Contact Chemistry of a Minibinder on a MarR Family Regulator

The surface covered by the binder is formed by the two ends of the target, a MarR family transcriptional regulator from Pseudomonadota. Two helical stretches and their adjoining loops display nonpolar side chains bordered by arginines and acidic residues. The 94-residue binder meets them mainly with its first and fourth helices.

Target sequence: MLSPHEFSMLLRIARAPDSVDLANPAFAVLVEKRLVDDAQVRMNAIAARPALTPIGQLLLARFDEAA

Starting binder sequence: SEEEEEELLNLMVSVYKKLKKVYKRAKRRGEDAEEVVRKAVLKGQREDPEVKRIKELMIKLGSKEAVDENYLVQYFVALMREKVEAEEEEEEEQ

Co-folded model of the target and the binder:
């Protein structure tokens, strides 16, 4: 289960991944739980941006409504 | 347990939907919508069965920090800031 800070970062990655502090320990937790993909981060540290995994996308989609 | 985690997520979504309405109404009235939601979550921990159950489940599933009433507030404030507010900005582009 995510802490509030980790959950807030997950939400931020979904909408503004460029604004996320990748050095924050919360990022590592999200990667460990497989909610966020760090492949681009590991390959290109300067221009890297994290992305939600399909699991992370499904989690946040629970908060979306069709109308 | 997996069943309890699913129950927790369902309850979080249910409460989020109620708080989204509160947030939007406060915004339309020119109020401090984030503060209004914060107060609603604090009150809900005493008065709303769904919020009380969320708190119980979080503590049971290992987040002992959820005993602090501000812990749960942070989740819903994050949803207002990072999801509800962003959705409203996109709608205003129309």
């Amino acid at each position: 289960m995510l802490s509030p800070h980790e959950f807030s970062m997950l939400l931020r990655i979904a909408r503004a991944p460029d604004s996320v502090d990748l050095a924050n320990p919360a990022f590592a937790v999200l990667v460990e739980k497989r909610l966020v993909d760090d492949a681009q981060v590991r390959m290109n540290a300067i221009a890297a941006r994290p992305a939600l995994t399909p699991i992370g996308q499904l989690l946040l989609a629970r908060f979306d409504e069709a109308a | 347990s997996e069943e309890e985690e699913e129950e927790l997520l369902n309850l979080m979504v249910s409460v989020y939907k109620k708080l989204k309405k509160v947030y939007k109404r406060a915004k339309r009235r020119g109020e401090d919508a984030e503060e209004v939601v914060r107060k609603a979550v604090l009150k809900g921990q005493r008065e709303d069965p769904e919020v009380k159950r969320i708190k119980e489940l979080m503590i049971k599933l290992g987040s002992k920090e959820a005993v602090d009433e501000n812990y749960l507030v942070q989740y819903f404030v994050a949803l207002m800031r990072e999801k509800v507010e962003a959705e409203e900005e996109e709608e205003e582009e129309q």

All structures and binding outcomes here are computed predictions, with no experimental measurement behind them. Each design is compared with the parent sequence, the best one so far, and all replacements are in the binder.

1. Glu5→Gln + Ser63→Ala: no appreciable predicted effect on binding. Position 5, in the first helix, holds no steady contact in either form. In a binder loop, Ala63 rests against the target's Met1, which serine only grazes, but the added contact brings no evident gain. The parent sequence stays.

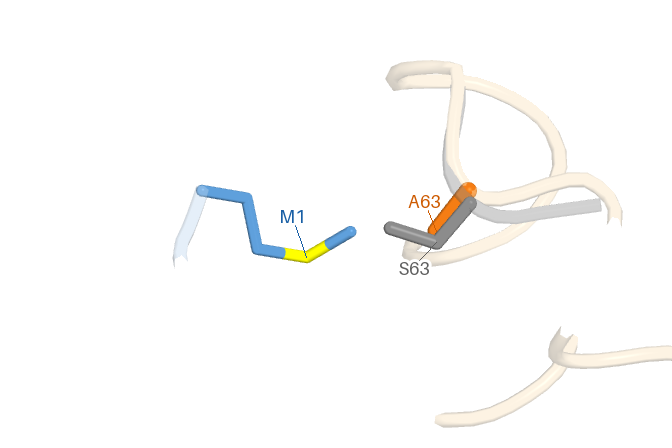
Ser63→Ala beside target Met1, with the old side chain gray, the new one orange and target residues blue. These views use one predicted model apiece and draw its polar contacts as dashes; the text follows the consensus of the predictions, so the two can differ.

2. With Ser63→Asn + Leu79→Phe, predicted affinity worsens greatly. Asn63 scarcely reaches the target's Met1. Leu79, in the fourth helix, fits among target Phe7, Leu11 and Phe63; phenylalanine keeps only the aromatic partners, and binder Glu82 loses a backbone hydrogen bond to target Arg15. The larger, rigid ring may suit this site poorly.

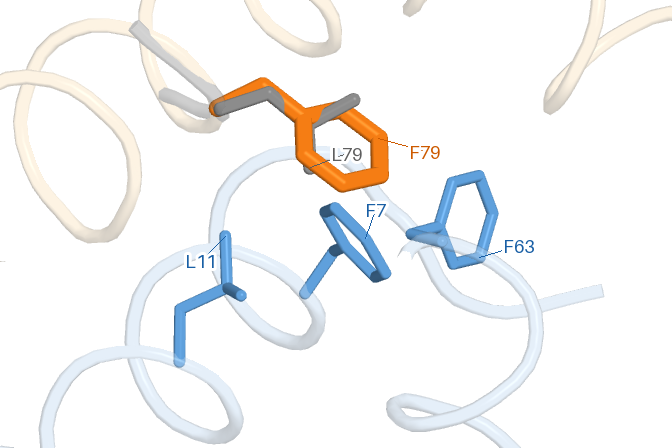
Leu79→Phe with target Phe7, Leu11 and Phe63.

3. Following Tyr16→His + Gln74→Lys, the target is expected to be bound far worse than by the parent sequence. Tyr16, in the first helix, ordinarily lies against target Phe63, and Gln74, in the fourth, against target Pro4. The variant has no reliable modelled placement, so a smaller polar ring and a new charge at these nonpolar contacts are only possible causes.

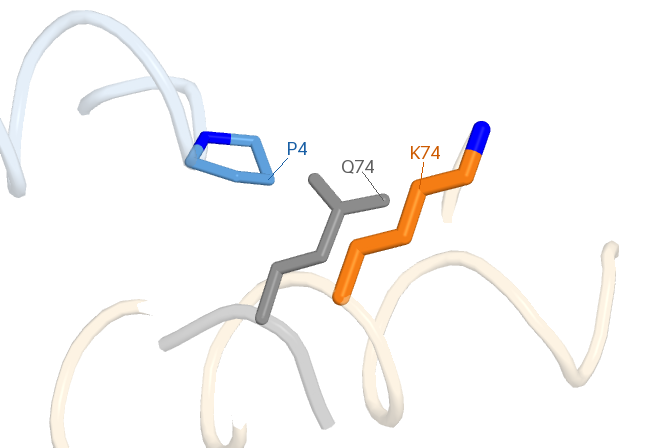
Gln74→Lys near target Pro4.

4. Consider Val13→Glu + Tyr75→Leu, which is predicted to hurt binding severely. In the parent sequence, Val13 touches target Arg62 and Phe63, while Tyr75 hydrogen-bonds to the backbone of target Leu2 and covers Ser3, Pro4 and Phe7. The new complex is too uncertain to read. Leucine cannot make that bond, and glutamate may be costly to bury beside a phenyl ring.

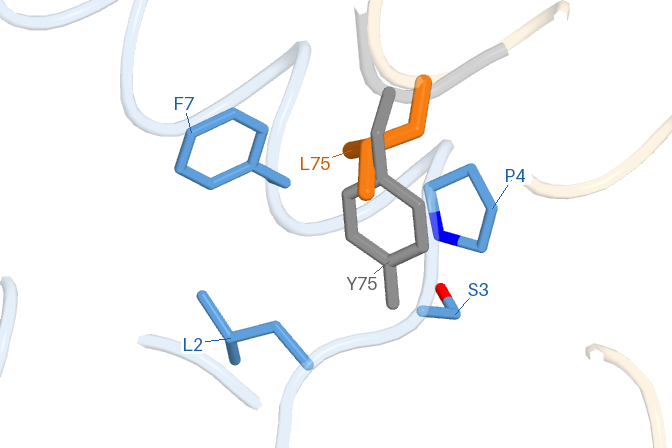
Tyr75→Leu, laid onto the earlier design's pose, with target Leu2, Ser3, Pro4 and Phe7.

5. Once it carries Tyr16→Pro + Tyr71→Arg + Tyr75→Thr, the binder is predicted to hold the target much more loosely. Three rings disappear, two from around target Pro4 and one from target Phe63, and proline may disturb the first helix. No dependable arrangement emerges to distinguish these effects.

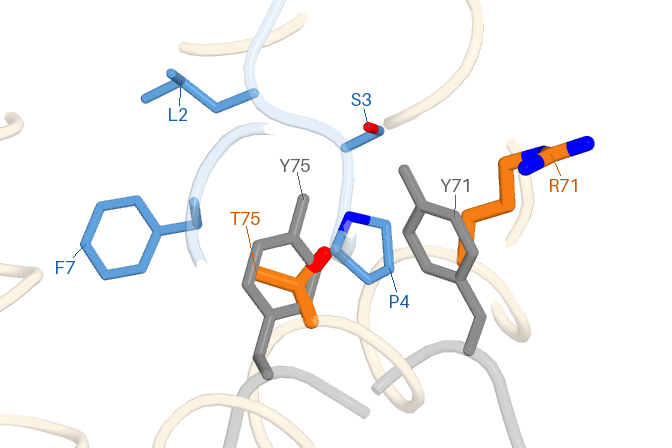
Tyr75→Thr and Tyr71→Arg with target Leu2, Ser3, Pro4 and Phe7.

6. Lys24→Arg + Ala86→Pro is a probable improvement in computed binding. Position 24 has no lasting target contact. Late in the fourth helix, Pro86 settles against target Arg15, which alanine hardly reaches, perhaps offering more nonpolar surface to the arginine's long side chain. Although binder Lys17 loses its salt bridge to target Glu65, this design becomes the parent sequence.

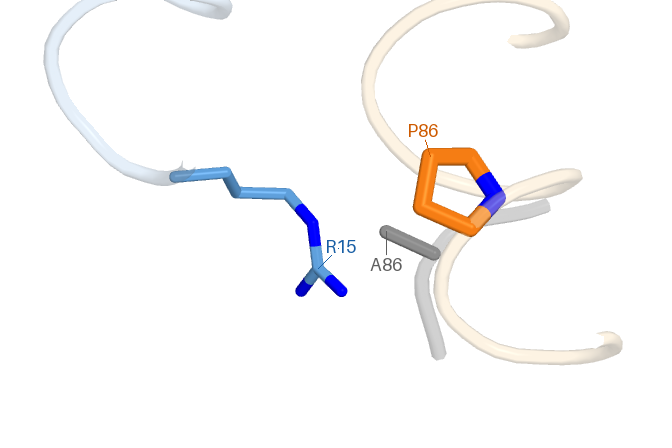
Ala86→Pro beside target Arg15.

7. Leu9→Asn + Lys17→Glu: unfavorable for predicted binding. Leu9 spans target Leu59, Arg62 and Phe63, whereas the polar asparagine retains only Arg62. Glu17 leaves target Glu65, possibly through charge repulsion, and just brushes Ala66. Binder Asn10 also loses its hydrogen bond to target Arg62, so the first helix gives up several contacts together.

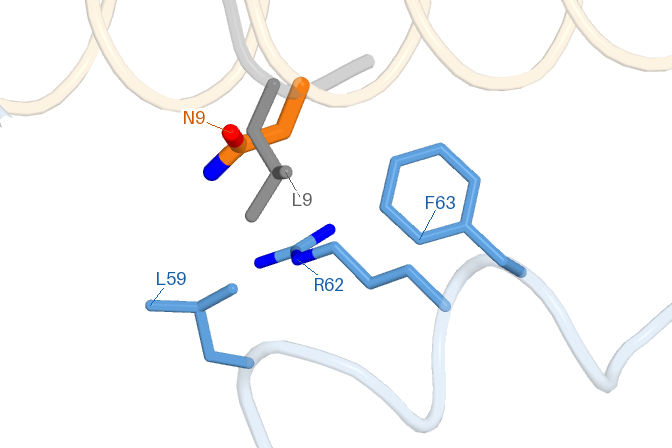
Leu9→Asn with target Leu59, Arg62 and Phe63.

8. With Met58→Phe + Glu87→Ser, predicted affinity is roughly maintained. Phe58, in the third helix, takes over methionine's contact with target Met1, and Ser87 removes a negative charge near target Asp64. Binder Leu8 and Tyr71 gain contacts with target Met1 and the Leu2 backbone, respectively. These apparent gains yield no advantage, and the pair is not kept.

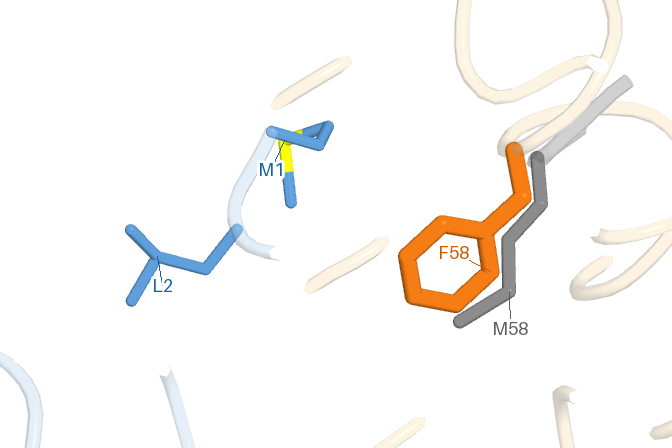
Met58→Phe with target Met1 and Leu2.

9. Following Val13→Leu + Tyr71→Met + Glu87→Gln, modelled binding falls far below that of the parent sequence. Leu13 still meets target Arg62 and Phe63, Met71 still meets Pro4, and Gln87 removes the like charge near Asp64. Binder Met12 loses target Phe63, while binder Lys83 gains target Leu11. Such modest shifts do not explain so large a decline.

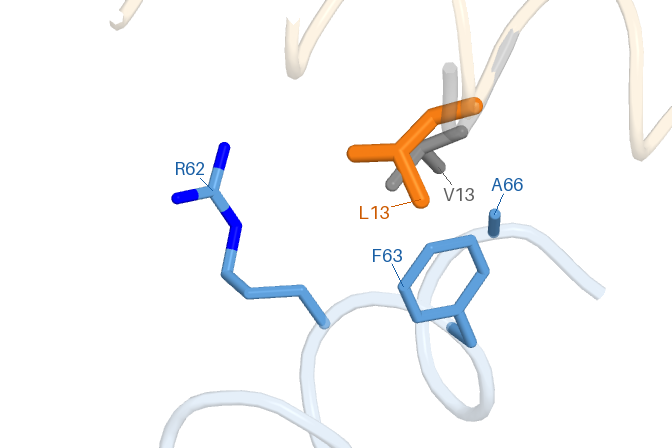
Val13→Leu with target Arg62, Phe63 and Ala66.

10. Take Tyr75→His + Glu82→Pro + Glu87→Arg, which is expected to hurt binding badly. The variant cannot be placed on the target with confidence. It gives up both the tyrosine that bonds to target Leu2 and the glutamate that touches target Leu11 and pairs with Arg12. Proline may also bend the fourth helix.

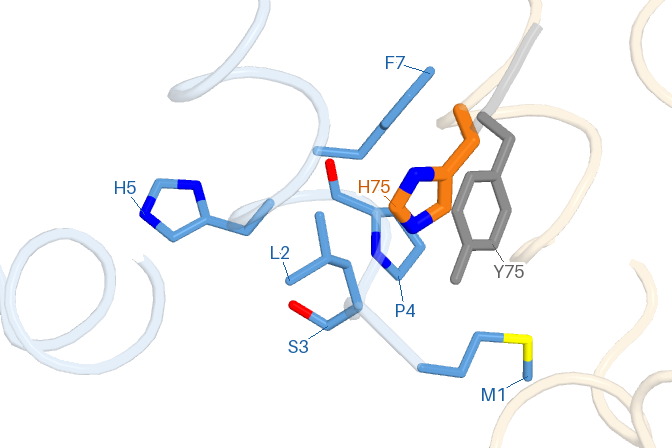
Tyr75→His, laid onto the earlier design's pose, with target Met1 through His5 and Phe7.

11. Once Val13→Pro + Ser63→Ala + Glu90→Ala is introduced, the binder is predicted to hold the target more tightly. Pro13 preserves valine's contacts with target Arg62 and Phe63, although binder Leu9 slips off Phe63. Ala63 rests on target Met1, and position 90 stays clear of the interface. Ser63→Ala brought no gain in design 1, and the source of this one is unresolved. All three replacements are carried forward.

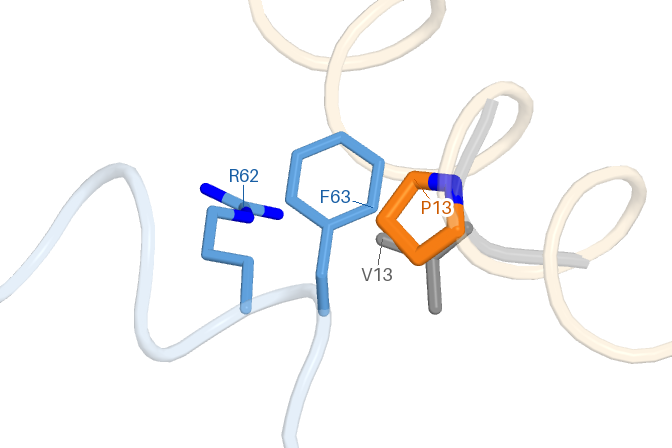
Val13→Pro with target Arg62 and Phe63.

12. Leu72→Ile + Glu88→Ile is a probable improvement in modelled affinity. Neither fourth-helix position steadily touches the target, before or after. Binder Lys17 leaves target Glu65, and binder Glu87 no longer lies near target Asp64. Relief of that repulsion might help, but removing the charge in design 8 gave no net benefit, so the cause remains unclear. This is the new parent sequence.

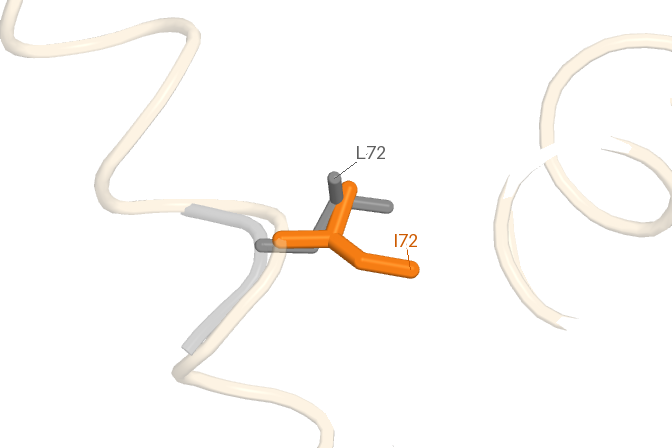
Leu72→Ile, with no target residue close enough to be drawn.

13. Ala78→Leu + Glu82→Asp + Pro86→Phe: strongly unfavorable in the prediction. Leu78 adds target Pro4 to its Ser8 contact, and Phe86 still touches target Arg15. Asp82 keeps target Leu11 and Arg12 and gains a hydrogen bond to Ser8, but loses both the salt bridge and the backbone hydrogen bond to Arg15. Binder Glu87 also returns near target Asp64. Aspartate may be too short to serve both arginines.

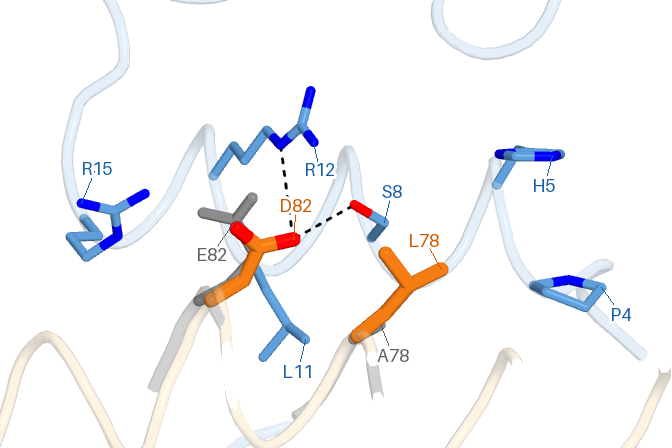
Glu82→Asp and Ala78→Leu with target Pro4, His5, Ser8, Leu11, Arg12 and Arg15.

14. With Tyr16→Met + Asn70→Gln, computed affinity worsens. Met16 still reaches target Phe63, but binder Leu9 no longer lies against target Arg62. Position 70 has no steady partner in either form. A flexible methionine may support the target's ring less well than tyrosine does.

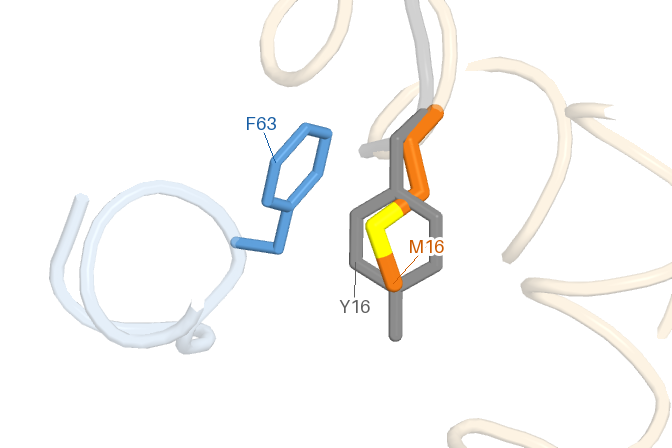
Tyr16→Met beside target Phe63.

15. Following Asn10→Asp + Leu79→Phe, the target is expected to be bound much worse than by the parent sequence. Asp10 turns a hydrogen bond with target Arg62 into a salt bridge, and Phe79 retains target Phe7, Leu11 and Phe63. The contacts alone do not account for the loss, although design 2 shares this phenylalanine.

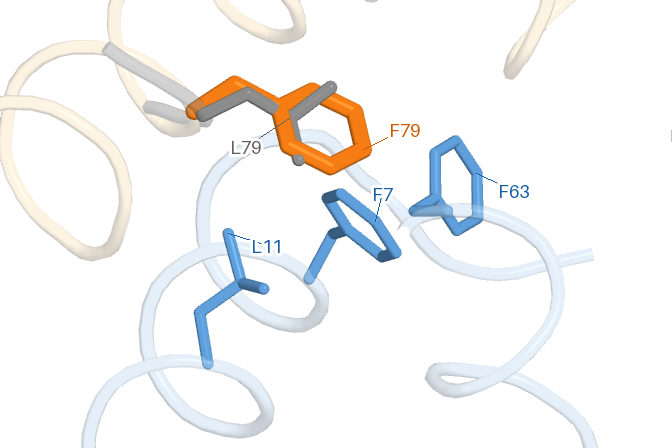
Leu79→Phe among target Phe7, Leu11 and Phe63.

16. Consider Asn10→Asp + Val51→Ile + Leu79→Phe, which is predicted to hurt binding greatly. Asp10 again pairs with target Arg62, while Phe79 touches target Leu11 and Phe63 but misses Phe7. Position 51, in the third helix, remains off the interface, and isoleucine there does not rescue the other two replacements.

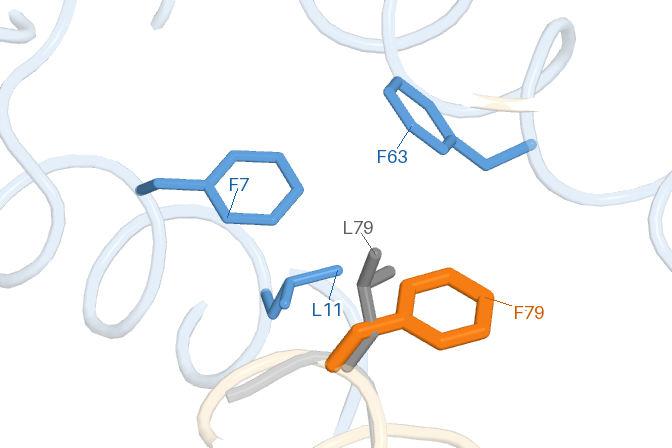
Leu79→Phe shown against target Phe7, Leu11 and Phe63.

17. Once it carries Glu6→Tyr + Met12→Leu + Tyr75→Phe, the binder is expected to hold the target more loosely. Tyr6 forfeits the salt bridge to target Arg62, while Leu12 keeps target Phe63. Phe75 stays on target Pro4 and Phe7 but loses Ser3 and, lacking a hydroxyl, the bond to the Leu2 backbone. Binder Tyr71 picks up that bond, apparently without making good the losses.

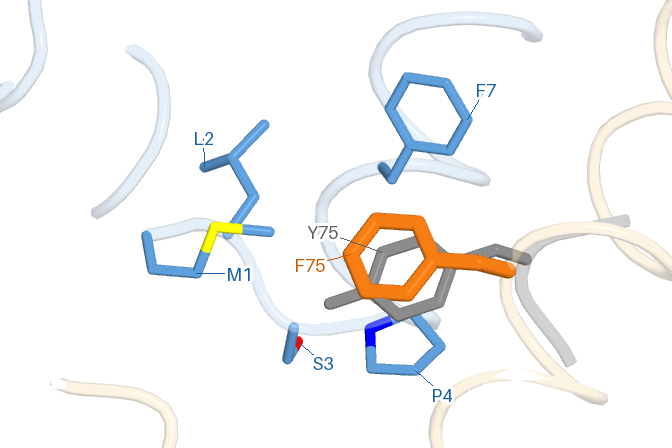
Tyr75→Phe with target Met1, Leu2, Ser3, Pro4 and Phe7.

18. Leu9→Gln + Tyr75→Leu + Glu82→Phe is a probable major impairment of computed binding. Gln9 touches target Arg62 without the parent sequence's backbone hydrogen bond, and Leu75 keeps only target Pro4 and Phe7. Phe82 lies on target Ser8, Leu11 and Arg12 but forms no salt bridges. Nonpolar contact seems a poor substitute for these polar links.

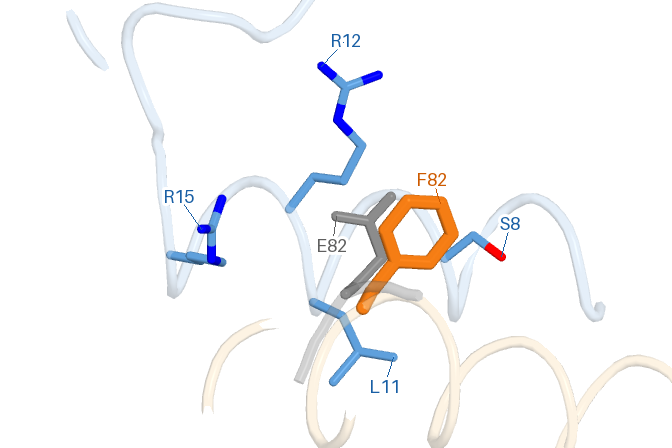
Glu82→Phe with target Ser8, Leu11, Arg12 and Arg15.

19. Val77→Leu + Leu79→Phe: strongly unfavorable for predicted binding. Position 77 has no steady target contact, and Phe79 keeps target Phe7, Leu11 and Phe63, while binder Leu9 loses its backbone hydrogen bond to target Arg62. Every design containing Phe79 fares far worse, whatever accompanies it. This suggests a poor fit of shape, although the replacement is never tested alone.

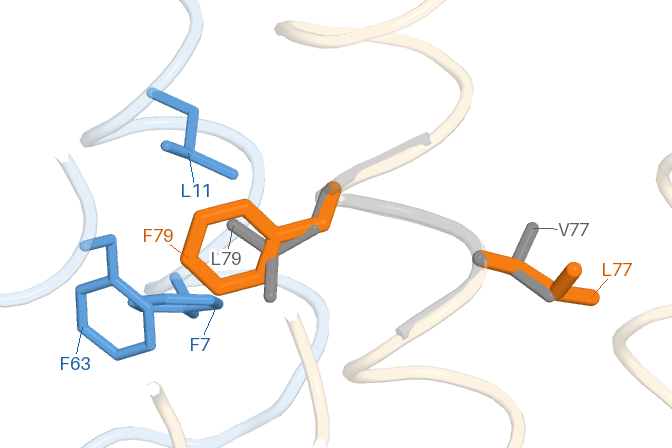
Leu79→Phe and Val77→Leu with target Phe7, Leu11 and Phe63.

The best sequence overall is design 12, which is predicted to bind far better than the start, with a confidently modelled interface. It carries Val13→Pro + Lys24→Arg + Ser63→Ala + Leu72→Ile + Ala86→Pro + Glu88→Ile + Glu90→Ala.

Final binder sequence: SEEEEEELLNLMPSVYKKLKKVYRRAKRRGEDAEEVVRKAVLKGQREDPEVKRIKELMIKLGAKEAVDENYIVQYFVALMREKVEPEIEAEEEQ

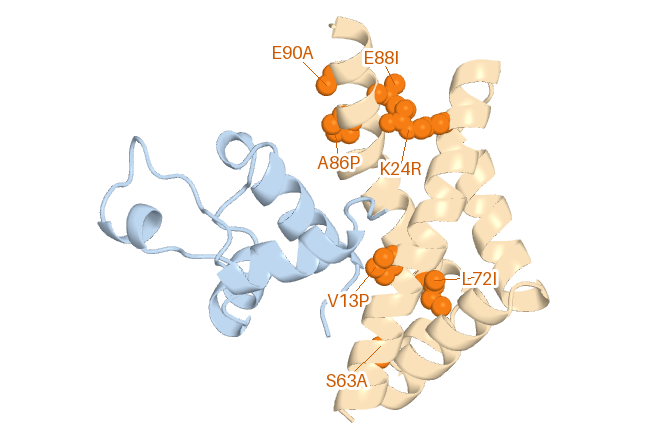
The final complex, with the target pale blue, the binder pale orange and side chains that differ from the start as orange spheres.

The predictions favor a nonpolar center with polar anchors around it, though grouped replacements leave each individual preference an inference. In the binder's fourth helix, they favor leucine at 79 among target Phe7, Leu11 and Phe63, and tyrosine at 75 to cover Pro4 and bond to the Leu2 backbone. Glutamate at 82 has the length and charge for target Arg12 and Arg15, with Pro86 resting alongside Arg15. Binder Tyr71 and Gln74 flank target Pro4, and binder Lys83 pairs with target Asp64.

In the first helix, the favored arrangement sets Met12, a compact proline at 13 and aromatic Tyr16 against target Phe63, while Glu6, Leu9 and Asn10 engage target Arg62. The predictions weigh against phenylalanine at 79, polar side chains at 9, and giving up Tyr16, Tyr75 or Glu82.